Tuning a minibinder against Stenotrophomonas FliT

The target is the flagellar protein FliT from Stenotrophomonas, with this sequence: MSLADNDTLALLHSQLEALRVALEEHDDALAAQIMHSHDRHLRQYIEQLDSRANIDGLRSLLSLQHSLSKDMLQRRDLASARLRAQRQSRQAASAYQHAQER

The binder starts as: MMSKEEKRKKRERLREEARRLASEYSKDIKKKEKKKSKSSSSSSSDEEEEINEIIREIYKSSLKLAEFAFRLMLDEME

A model of the two together, with the target as the first chain:
């Protein structure tokens, strides 16, 4: 049993929180860097897992991942809807202006 | 200034990397399944299946997060 087990879970949680902040700040380079580090450490952690794995810790990690994904999907959907509304409004205004120029 | 072709090539490269991660995760899960079958403990088999399911979900979730981090889903263009 490795003492790094709890340290690795804490690291994985911290990486997800840092990723959330980087994505919210639109820091693309940092977000990509954090994701690469998170993936590497996640694979190493899972590779060393045995039958004594901390199920509650894994569930907590998954819950945090889901929370972040849900936040990002929601933000994307709101941004997409806002852009679509702006595009439609601009297109309608442009068509209206051309009709007025008769 | 980054052209539309350069953005498409970057996105394709990042999508290929995400596919590579998925392949590596699948290999890792398959290894754990093979070890479990050799171990052959009936009582721990239910708990090991739950652990494997959680790991599978973690990998799937991690791939989704990678799509956001690599801007595959937040694309300004598509």
């Amino acid at each position: 049993m490795s003492l790094a087990d709890n340290d690795t879970l804490a690291l994985l949680h911290s990486q997800l929180e840092a990723l959330r902040v980087a994505l919210e700040e639109h820091d693309d380079a940092l977000a990509a860097q954090i994701m690469h580090s998170h993936d590497r450490h996640l694979r190493q952690y899972i590779e060393q897992l045995d039958s004594r794995a901390n199920i509650d810790g894994l569930r907590s990690l998954l819950s945090l991942q889901h929370s972040l994904s849900k936040d990002m999907l929601q933000r994307r959907d709101l941004a997409s809807a806002r852009l679509r509304a702006q595009r439609q409004s601009r297109q309608a205004a442009s068509a209206y202006q051309h009709a007025q120029e008769r | 200034m980054m052209s539309k072709e350069e953005k498409r090539k970057k996105r394709e490269r990042l999508r290929e990397e995400a596919r590579r991660l998925a392949s590596e995760y699948s290999k890792d899960i398959k290894k754990k399944e093979k070890k479990k079958s050799k171990s052959s403990s009936s009582s721990s088999s239910d708990e090991e299946e739950e652990i494997n399911e959680i790991i599978r979900e973690i990998y799937k979730s991690s791939l989704k997060l990678a799509e956001f981090a690599f801007r595959l889903m937040l694309d300004e263009m598509e």

Every structure and every verdict on binding here comes from computation, and none from experiment.

We begin with Glu24His, Leu65Val and Met73Leu, which together score above the starting design. In the binder's first helix, His24 trades a salt bridge to target Arg43 for hydrogen bonds to Asp39 and Arg43. In the second, Val65 keeps target Gln65 and exchanges Leu68 and Ser69 for Met72, while Leu73 leaves target Arg76 for Leu23, Asp28 and Ala31, a greasier setting that plausibly suits it. This becomes the current lead.

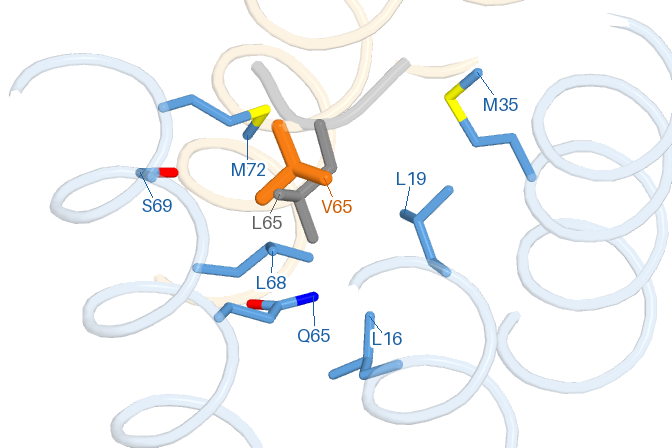
Leu65Val near target Gln65 and Met72, with the old side chain gray, the new one orange and target residues blue. Throughout, dashed lines are the polar contacts of just the one model drawn; a bond that most other predictions lack is treated as absent in the text.

The next candidate, Leu14Ala, Ile54Glu, Ile58Val and Phe68His, scores far below the current lead. It cannot be placed reliably on the target, so its contacts are unknown. Ile54 and Ile58 had covered target Leu42, Leu58, Arg59 and Leu62, and charging or shrinking them may undermine that largely hydrophobic seam.

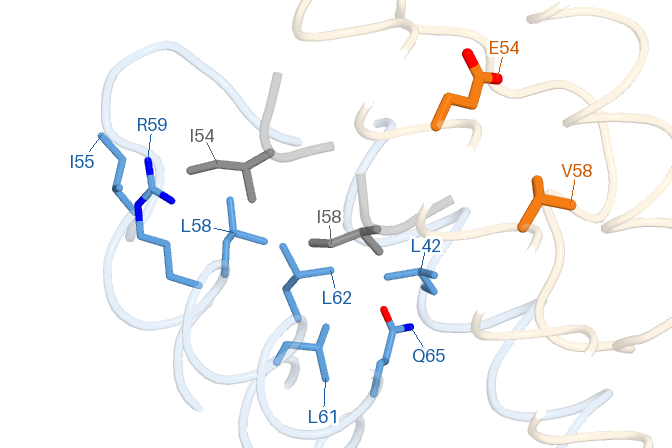
Ile58Val and Ile54Glu, overlaid on the earlier pose, by target Leu42, Leu58 and Leu62.

Glu17Asp, Ile51Leu, Val65Ile and Leu72Glu are predicted to boost binding. Asp17 preserves the hydrogen bond to target His36, and Leu51 stays against Ala53. The longer Ile65 regains target Leu68, and Glu72 gives up Met72 for a salt bridge with Arg75. Fuller packing and the charge pair could both contribute. All four carry forward.

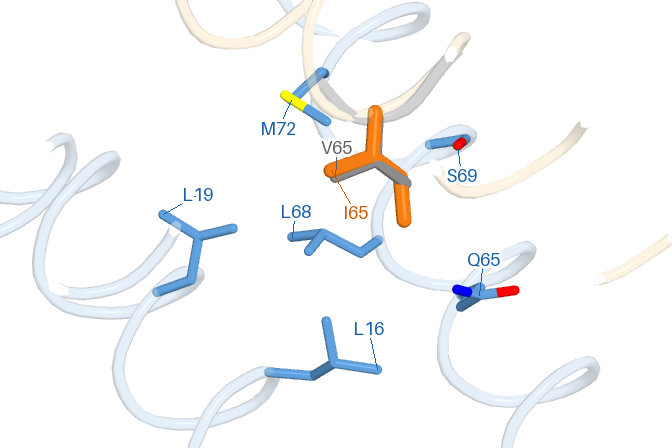
Val65Ile beside target Gln65, Leu68 and Met72.

With Glu47Arg and Phe68Leu, the binder is predicted to bind more tightly. Glu47 only grazed target Ile55; Arg47 rests against it and hydrogen-bonds to the backbone of Ser51 and Ala53, in a loop where carbonyls can welcome arginine's donors. Leu68 retains target Ser69 and Met72 and adds Leu73. We keep both mutations.

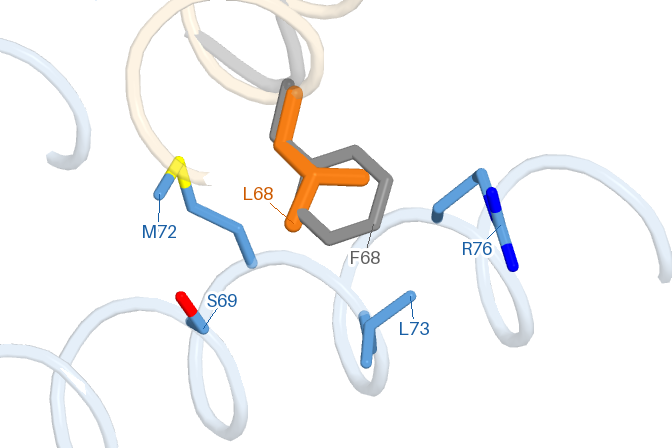
Phe68Leu beside target Ser69, Met72 and Leu73.

Ser3Thr, Arg20Glu and Ile54Val are predicted to strengthen binding. Position 3 stays clear of the target. Glu20 settles against target His36, which Arg20 only brushed, while Val54 keeps Leu58 and Arg59 but loses Leu62. These modest shifts leave the cause unclear. This is now the current lead.

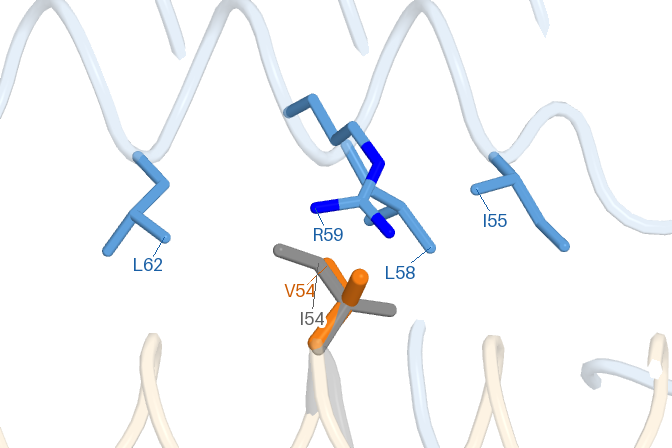
Ile54Val beside target Leu58, Arg59 and Leu62.

Now take Leu21Val, Asp28Pro and Ser61Ala, which score far below the current lead. Val21 no longer reaches target Met35, and Ala61 cannot make serine's hydrogen bond to Gln65. Pro28 removes the binder's salt bridge to target Arg43 and, lacking an amide hydrogen, may also distort the first helix.

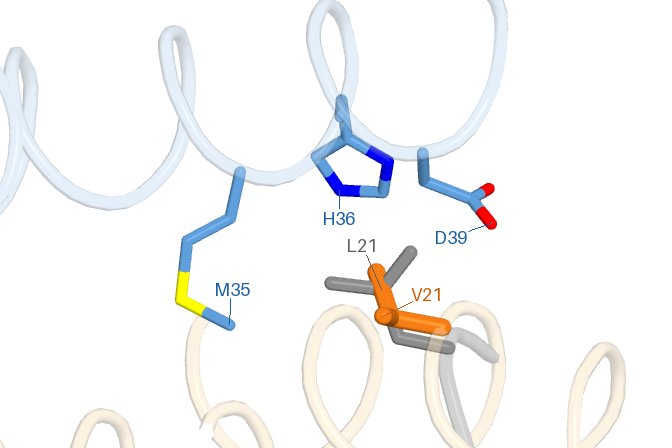
Leu21Val near target Met35, His36 and Asp39.

Leu14Phe with Ser61Ala is predicted to weaken binding. Phe14 touches target Ala32 as well as Asp28, so extra contact is no guarantee. Ala61 again loses its hydrogen bond, although the binder's Ile58 backbone now bonds to target Gln65. Binder His24 also lets go of target Asp39.

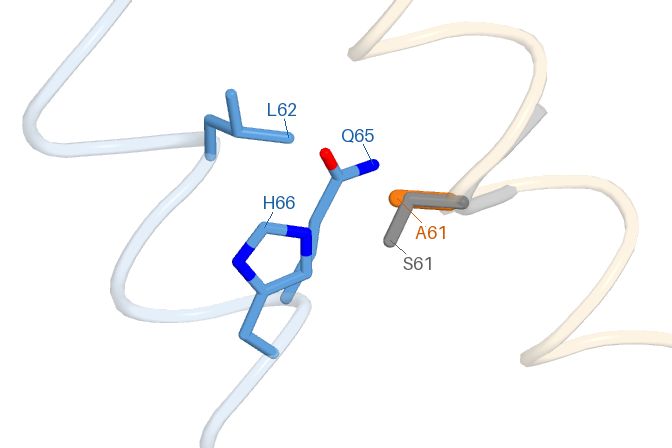
Ser61Ala near target Leu62, Gln65 and His66.

Asp28Pro, Ser61Ala and Ile65Leu are predicted to diminish binding sharply. Leu65 exchanges target Met72 for Met35, while the salt bridge to Arg43 and serine's bond to Gln65 vanish again. Both proline candidates so far fare much worse than the one with Ala61 and no proline, casting suspicion on Pro28.

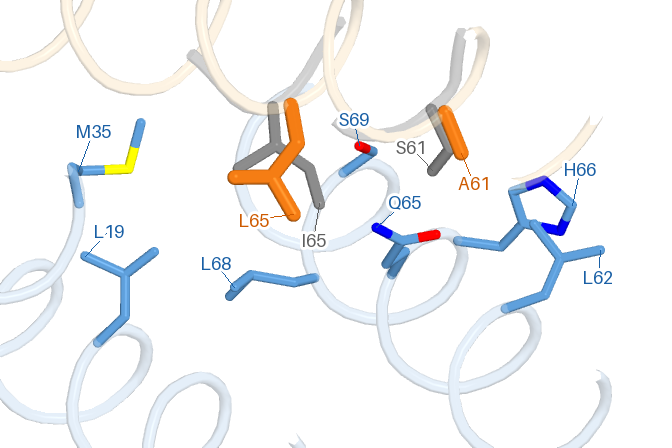
Ile65Leu and Ser61Ala near target Met35, Gln65 and Leu68.

Val54Glu, Ile58Met, Glu72Tyr and Leu73Met together score far below the current lead. Glu54 pairs with target Arg59 but abandons Leu58, and Met58 spreads to Leu61 and Gln65. Tyr72 leaves target Arg75 for Leu23 and His26, and Met73 loses Leu23. Perhaps the new contacts cannot repay putting a charge beside the leucine patch.

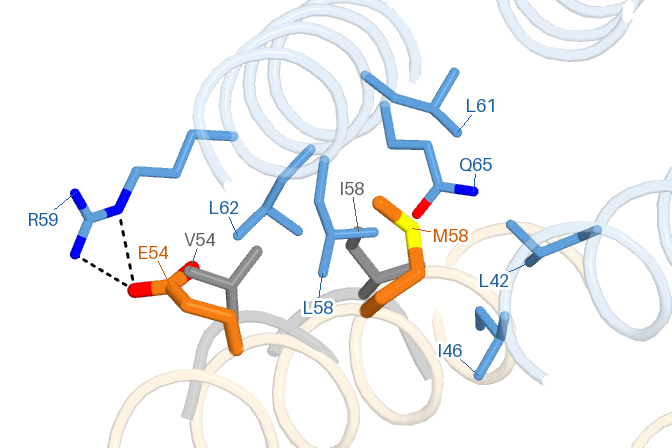
Ile58Met and Val54Glu near target Leu42, Leu58, Arg59 and Leu62.

Leu14Ile, Ala66Ser and Ala69Val are predicted to be very harmful. Ile14 loses target Asp28, and Ser66, like the alanine, only skims Met35. Val69 adds target Leu19 and Met72 to alanine's Leu23 and Met35, but binder Leu73 loses Leu23 and Ala31. The bulkier valine may be wedging this end of the helix away.

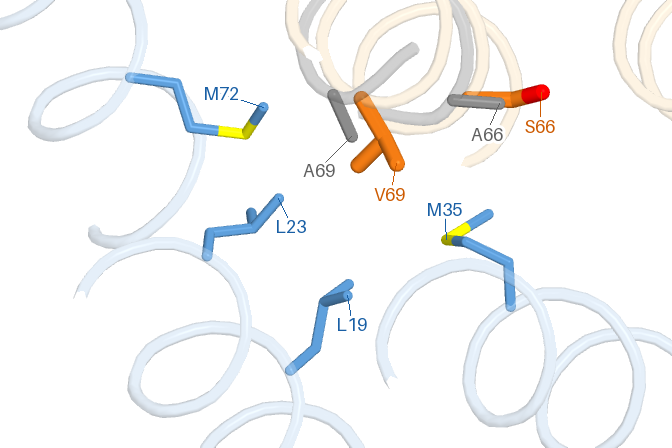
Ala69Val and Ala66Ser near target Leu19, Leu23, Met35 and Met72.

A candidate with Asp17Pro, Ile58Val and Ala69Asp is predicted to bind far more weakly. Pro17 forfeits the hydrogen bond to target His36, Val58 falls short of target Leu58, and Asp69 loses Leu23 and Met35. A helix breaker, a smaller anchor and a charge facing hydrophobic residues are all plausible causes.

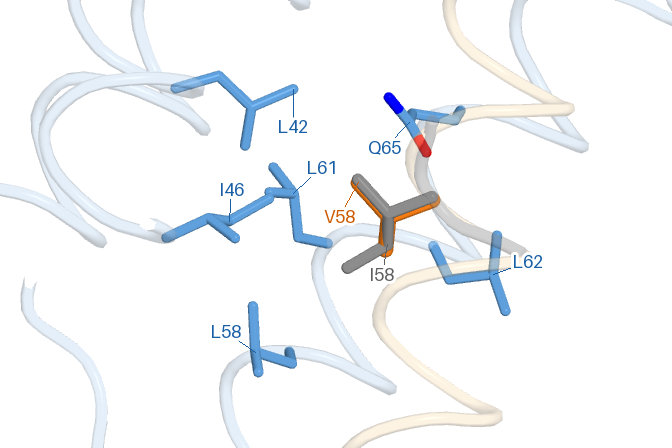
Ile58Val near target Leu42, Leu58 and Leu62.

Ser61Ala with Met77Leu is predicted to be harmless, scoring about level with the current lead, which stays. Met77 hardly met target Asp28, and Leu77 makes no lasting contact. Serine's hydrogen bond to target Gln65 seems dispensable, perhaps because the binder's Ile58 backbone substitutes. That points to Phe14 as the likelier problem in the earlier pair.

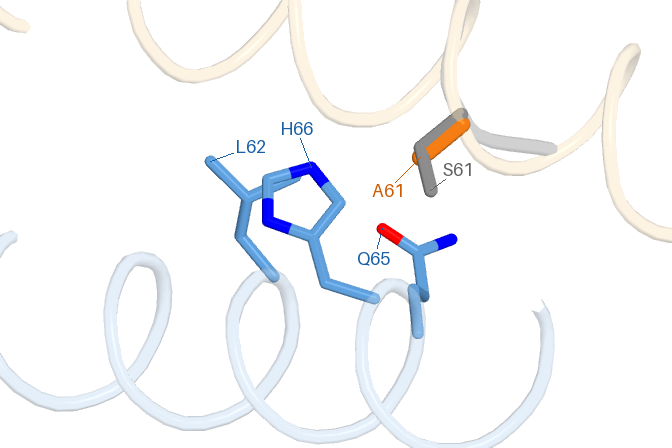
Ser61Ala beside target Gln65 and its neighbors Leu62 and His66.

His24Gln, Arg47Lys, Leu73Met and Glu76Ser are predicted to diminish binding. Gln24 lacks the hydrogen bond to target Asp39, and Lys47 keeps Ile55 but drops arginine's bonds to the loop backbone. Met73 adds target Ala32, and Ser76 leaves His26 to bond with Asp28, as binder Lys10 loses its salt bridge there. The lost polar contacts may outweigh the gains.

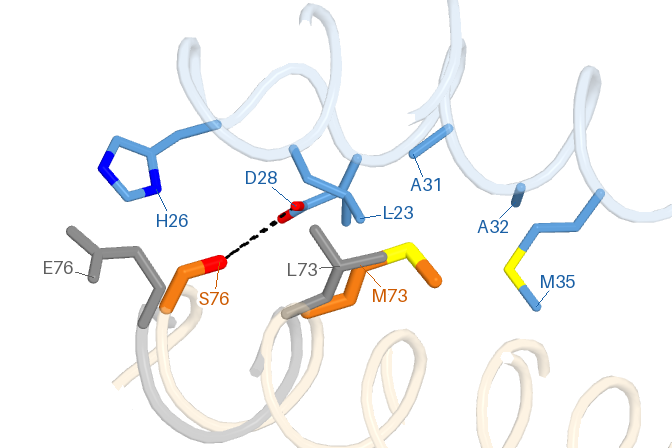
Leu73Met and Glu76Ser near target Leu23, His26, Asp28 and Ala32.

Tyr25Leu, Val54Ile and Leu68Glu score below the current lead. Leu25 scarcely reaches target Asp39, where the tyrosine rested, and Ile54 has the same partners as valine. Glu68 keeps target Met72 but loses Ser69 and Leu73, as we might expect of a charge on a nonpolar surface.

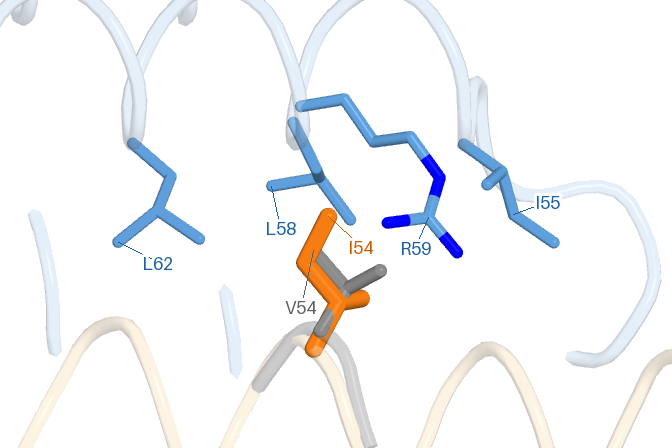
Val54Ile near target Ile55, Leu58, Arg59 and Leu62.

Leu21Val with Ser61Ala is predicted to leave binding about unchanged, so the current lead stands. Val21 holds only target His36, giving up Met35 and Asp39, and Ala61 still touches Gln65. This is the earlier Leu21Val, Asp28Pro and Ser61Ala candidate without its proline, which pins that large drop on Asp28Pro.

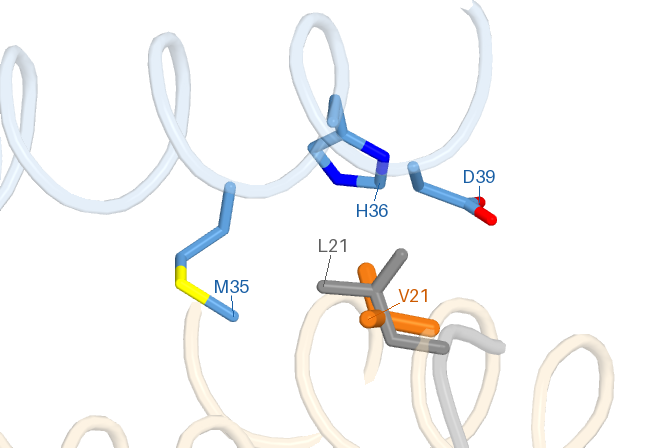
Leu21Val beside target Met35, His36 and Asp39.

Leu21Phe, Glu50Asp, Ser62Gln and Glu72Leu are predicted to weaken binding greatly. Phe21 keeps leucine's partners, and Gln62 adds target Leu42 while still bonding to Gln65. The shorter Asp50 loses the salt bridge to target Arg59, and Leu72 trades the one to Arg75 for contact with Met72 and Arg76. Lost charge pairs may be responsible, though crowding is also possible.

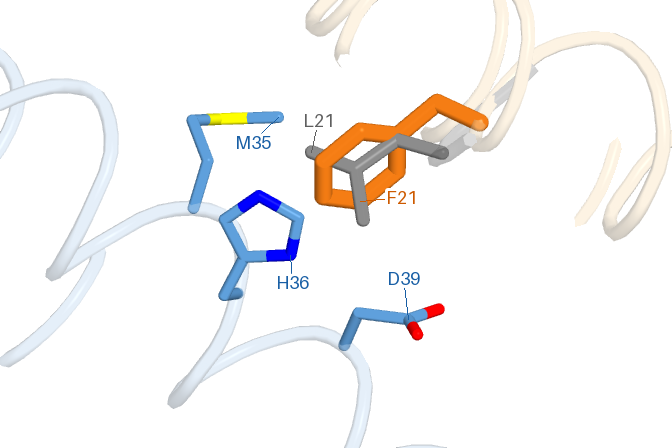
Leu21Phe near target Met35, His36 and Asp39.

Combining Leu21Ile, Val54Ile, Ile55Lys and Glu72Ser gives a candidate that scores far below the current lead. Ile21 preserves its contacts, and Ile54 adds target Ile55. Lys55 brings a charge to target Ile46 and Leu49, and Ser72 cannot pair with Arg75; either could be costly.

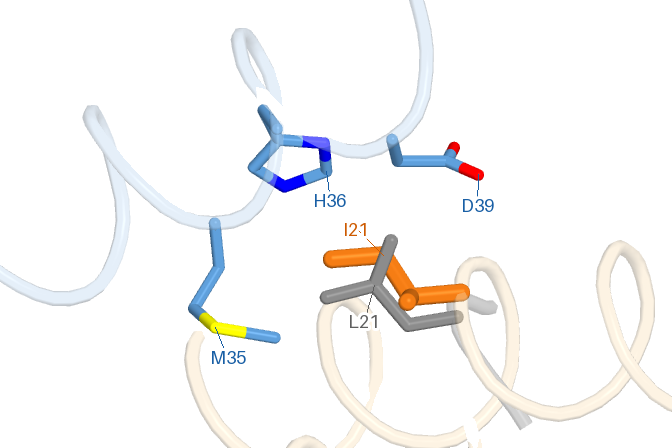
Leu21Ile near target Met35, His36 and Asp39.

Asp17Asn, Tyr25Ser, Arg47Gly and Val54Ile are predicted to be strongly harmful. Asn17 loses the hydrogen bond to target His36, Ser25 only grazes Asp39, and Gly47 releases the loop and Ile55. Ile54 keeps valine's contacts, so the other three look likelier causes, with glycine perhaps loosening the helix too.

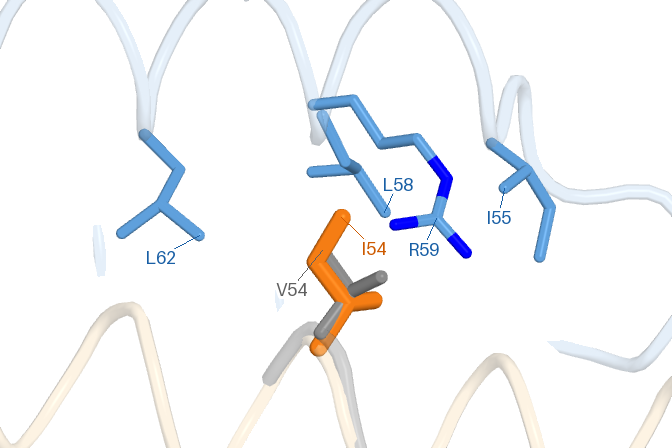
Val54Ile beside target Leu58 and Arg59.

The best design is therefore the one completed by Ser3Thr, Arg20Glu and Ile54Val. It scores far above the start, with a confidently predicted interface: MMTKEEKRKKRERLREDARELASHYSKDIKKKEKKKSKSSSSSSSDREEELNEVIREIYKSSLKIAELAFRELLDEME

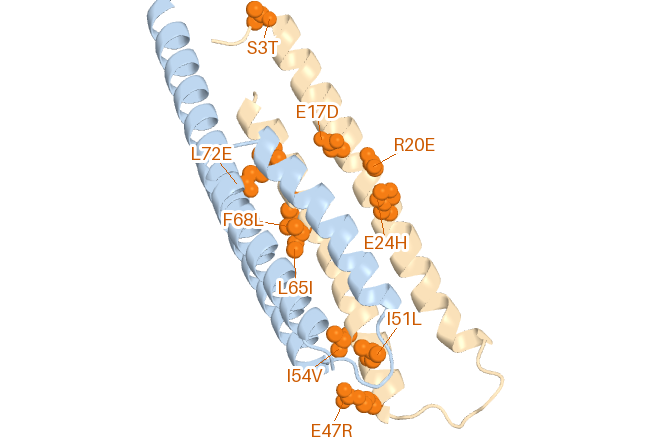
The final complex, with the target pale blue, the binder pale orange and side chains that differ from the start as orange spheres.

So what does FliT want? Remembering that most mutations come in groups, the predictions favor a hydrophobic face on the binder's second helix. Val54, Ile55, Ile58 and Tyr59 cover target Leu42, Ile46, Leu58 and Leu62. Further along, Ile65, Leu68, a small Ala69 and Leu73 meet target Leu23, Met35, Leu68, Met72 and Leu73.

Around that face, they favor matched polar partners: binder Asp17 with target His36, His24 and Tyr25 with Asp39, Asp28 with Arg43, Glu50 with Arg59, Glu72 with Arg75, and Arg47 with the loop backbone. The binder tolerates valine at 21 and alanine at 61. The predictions argue most clearly against proline at binder position 28, and more tentatively against proline at 17, charges at 54, 55, 68 or 69, extra bulk at 14 or 69, and replacing Ile58.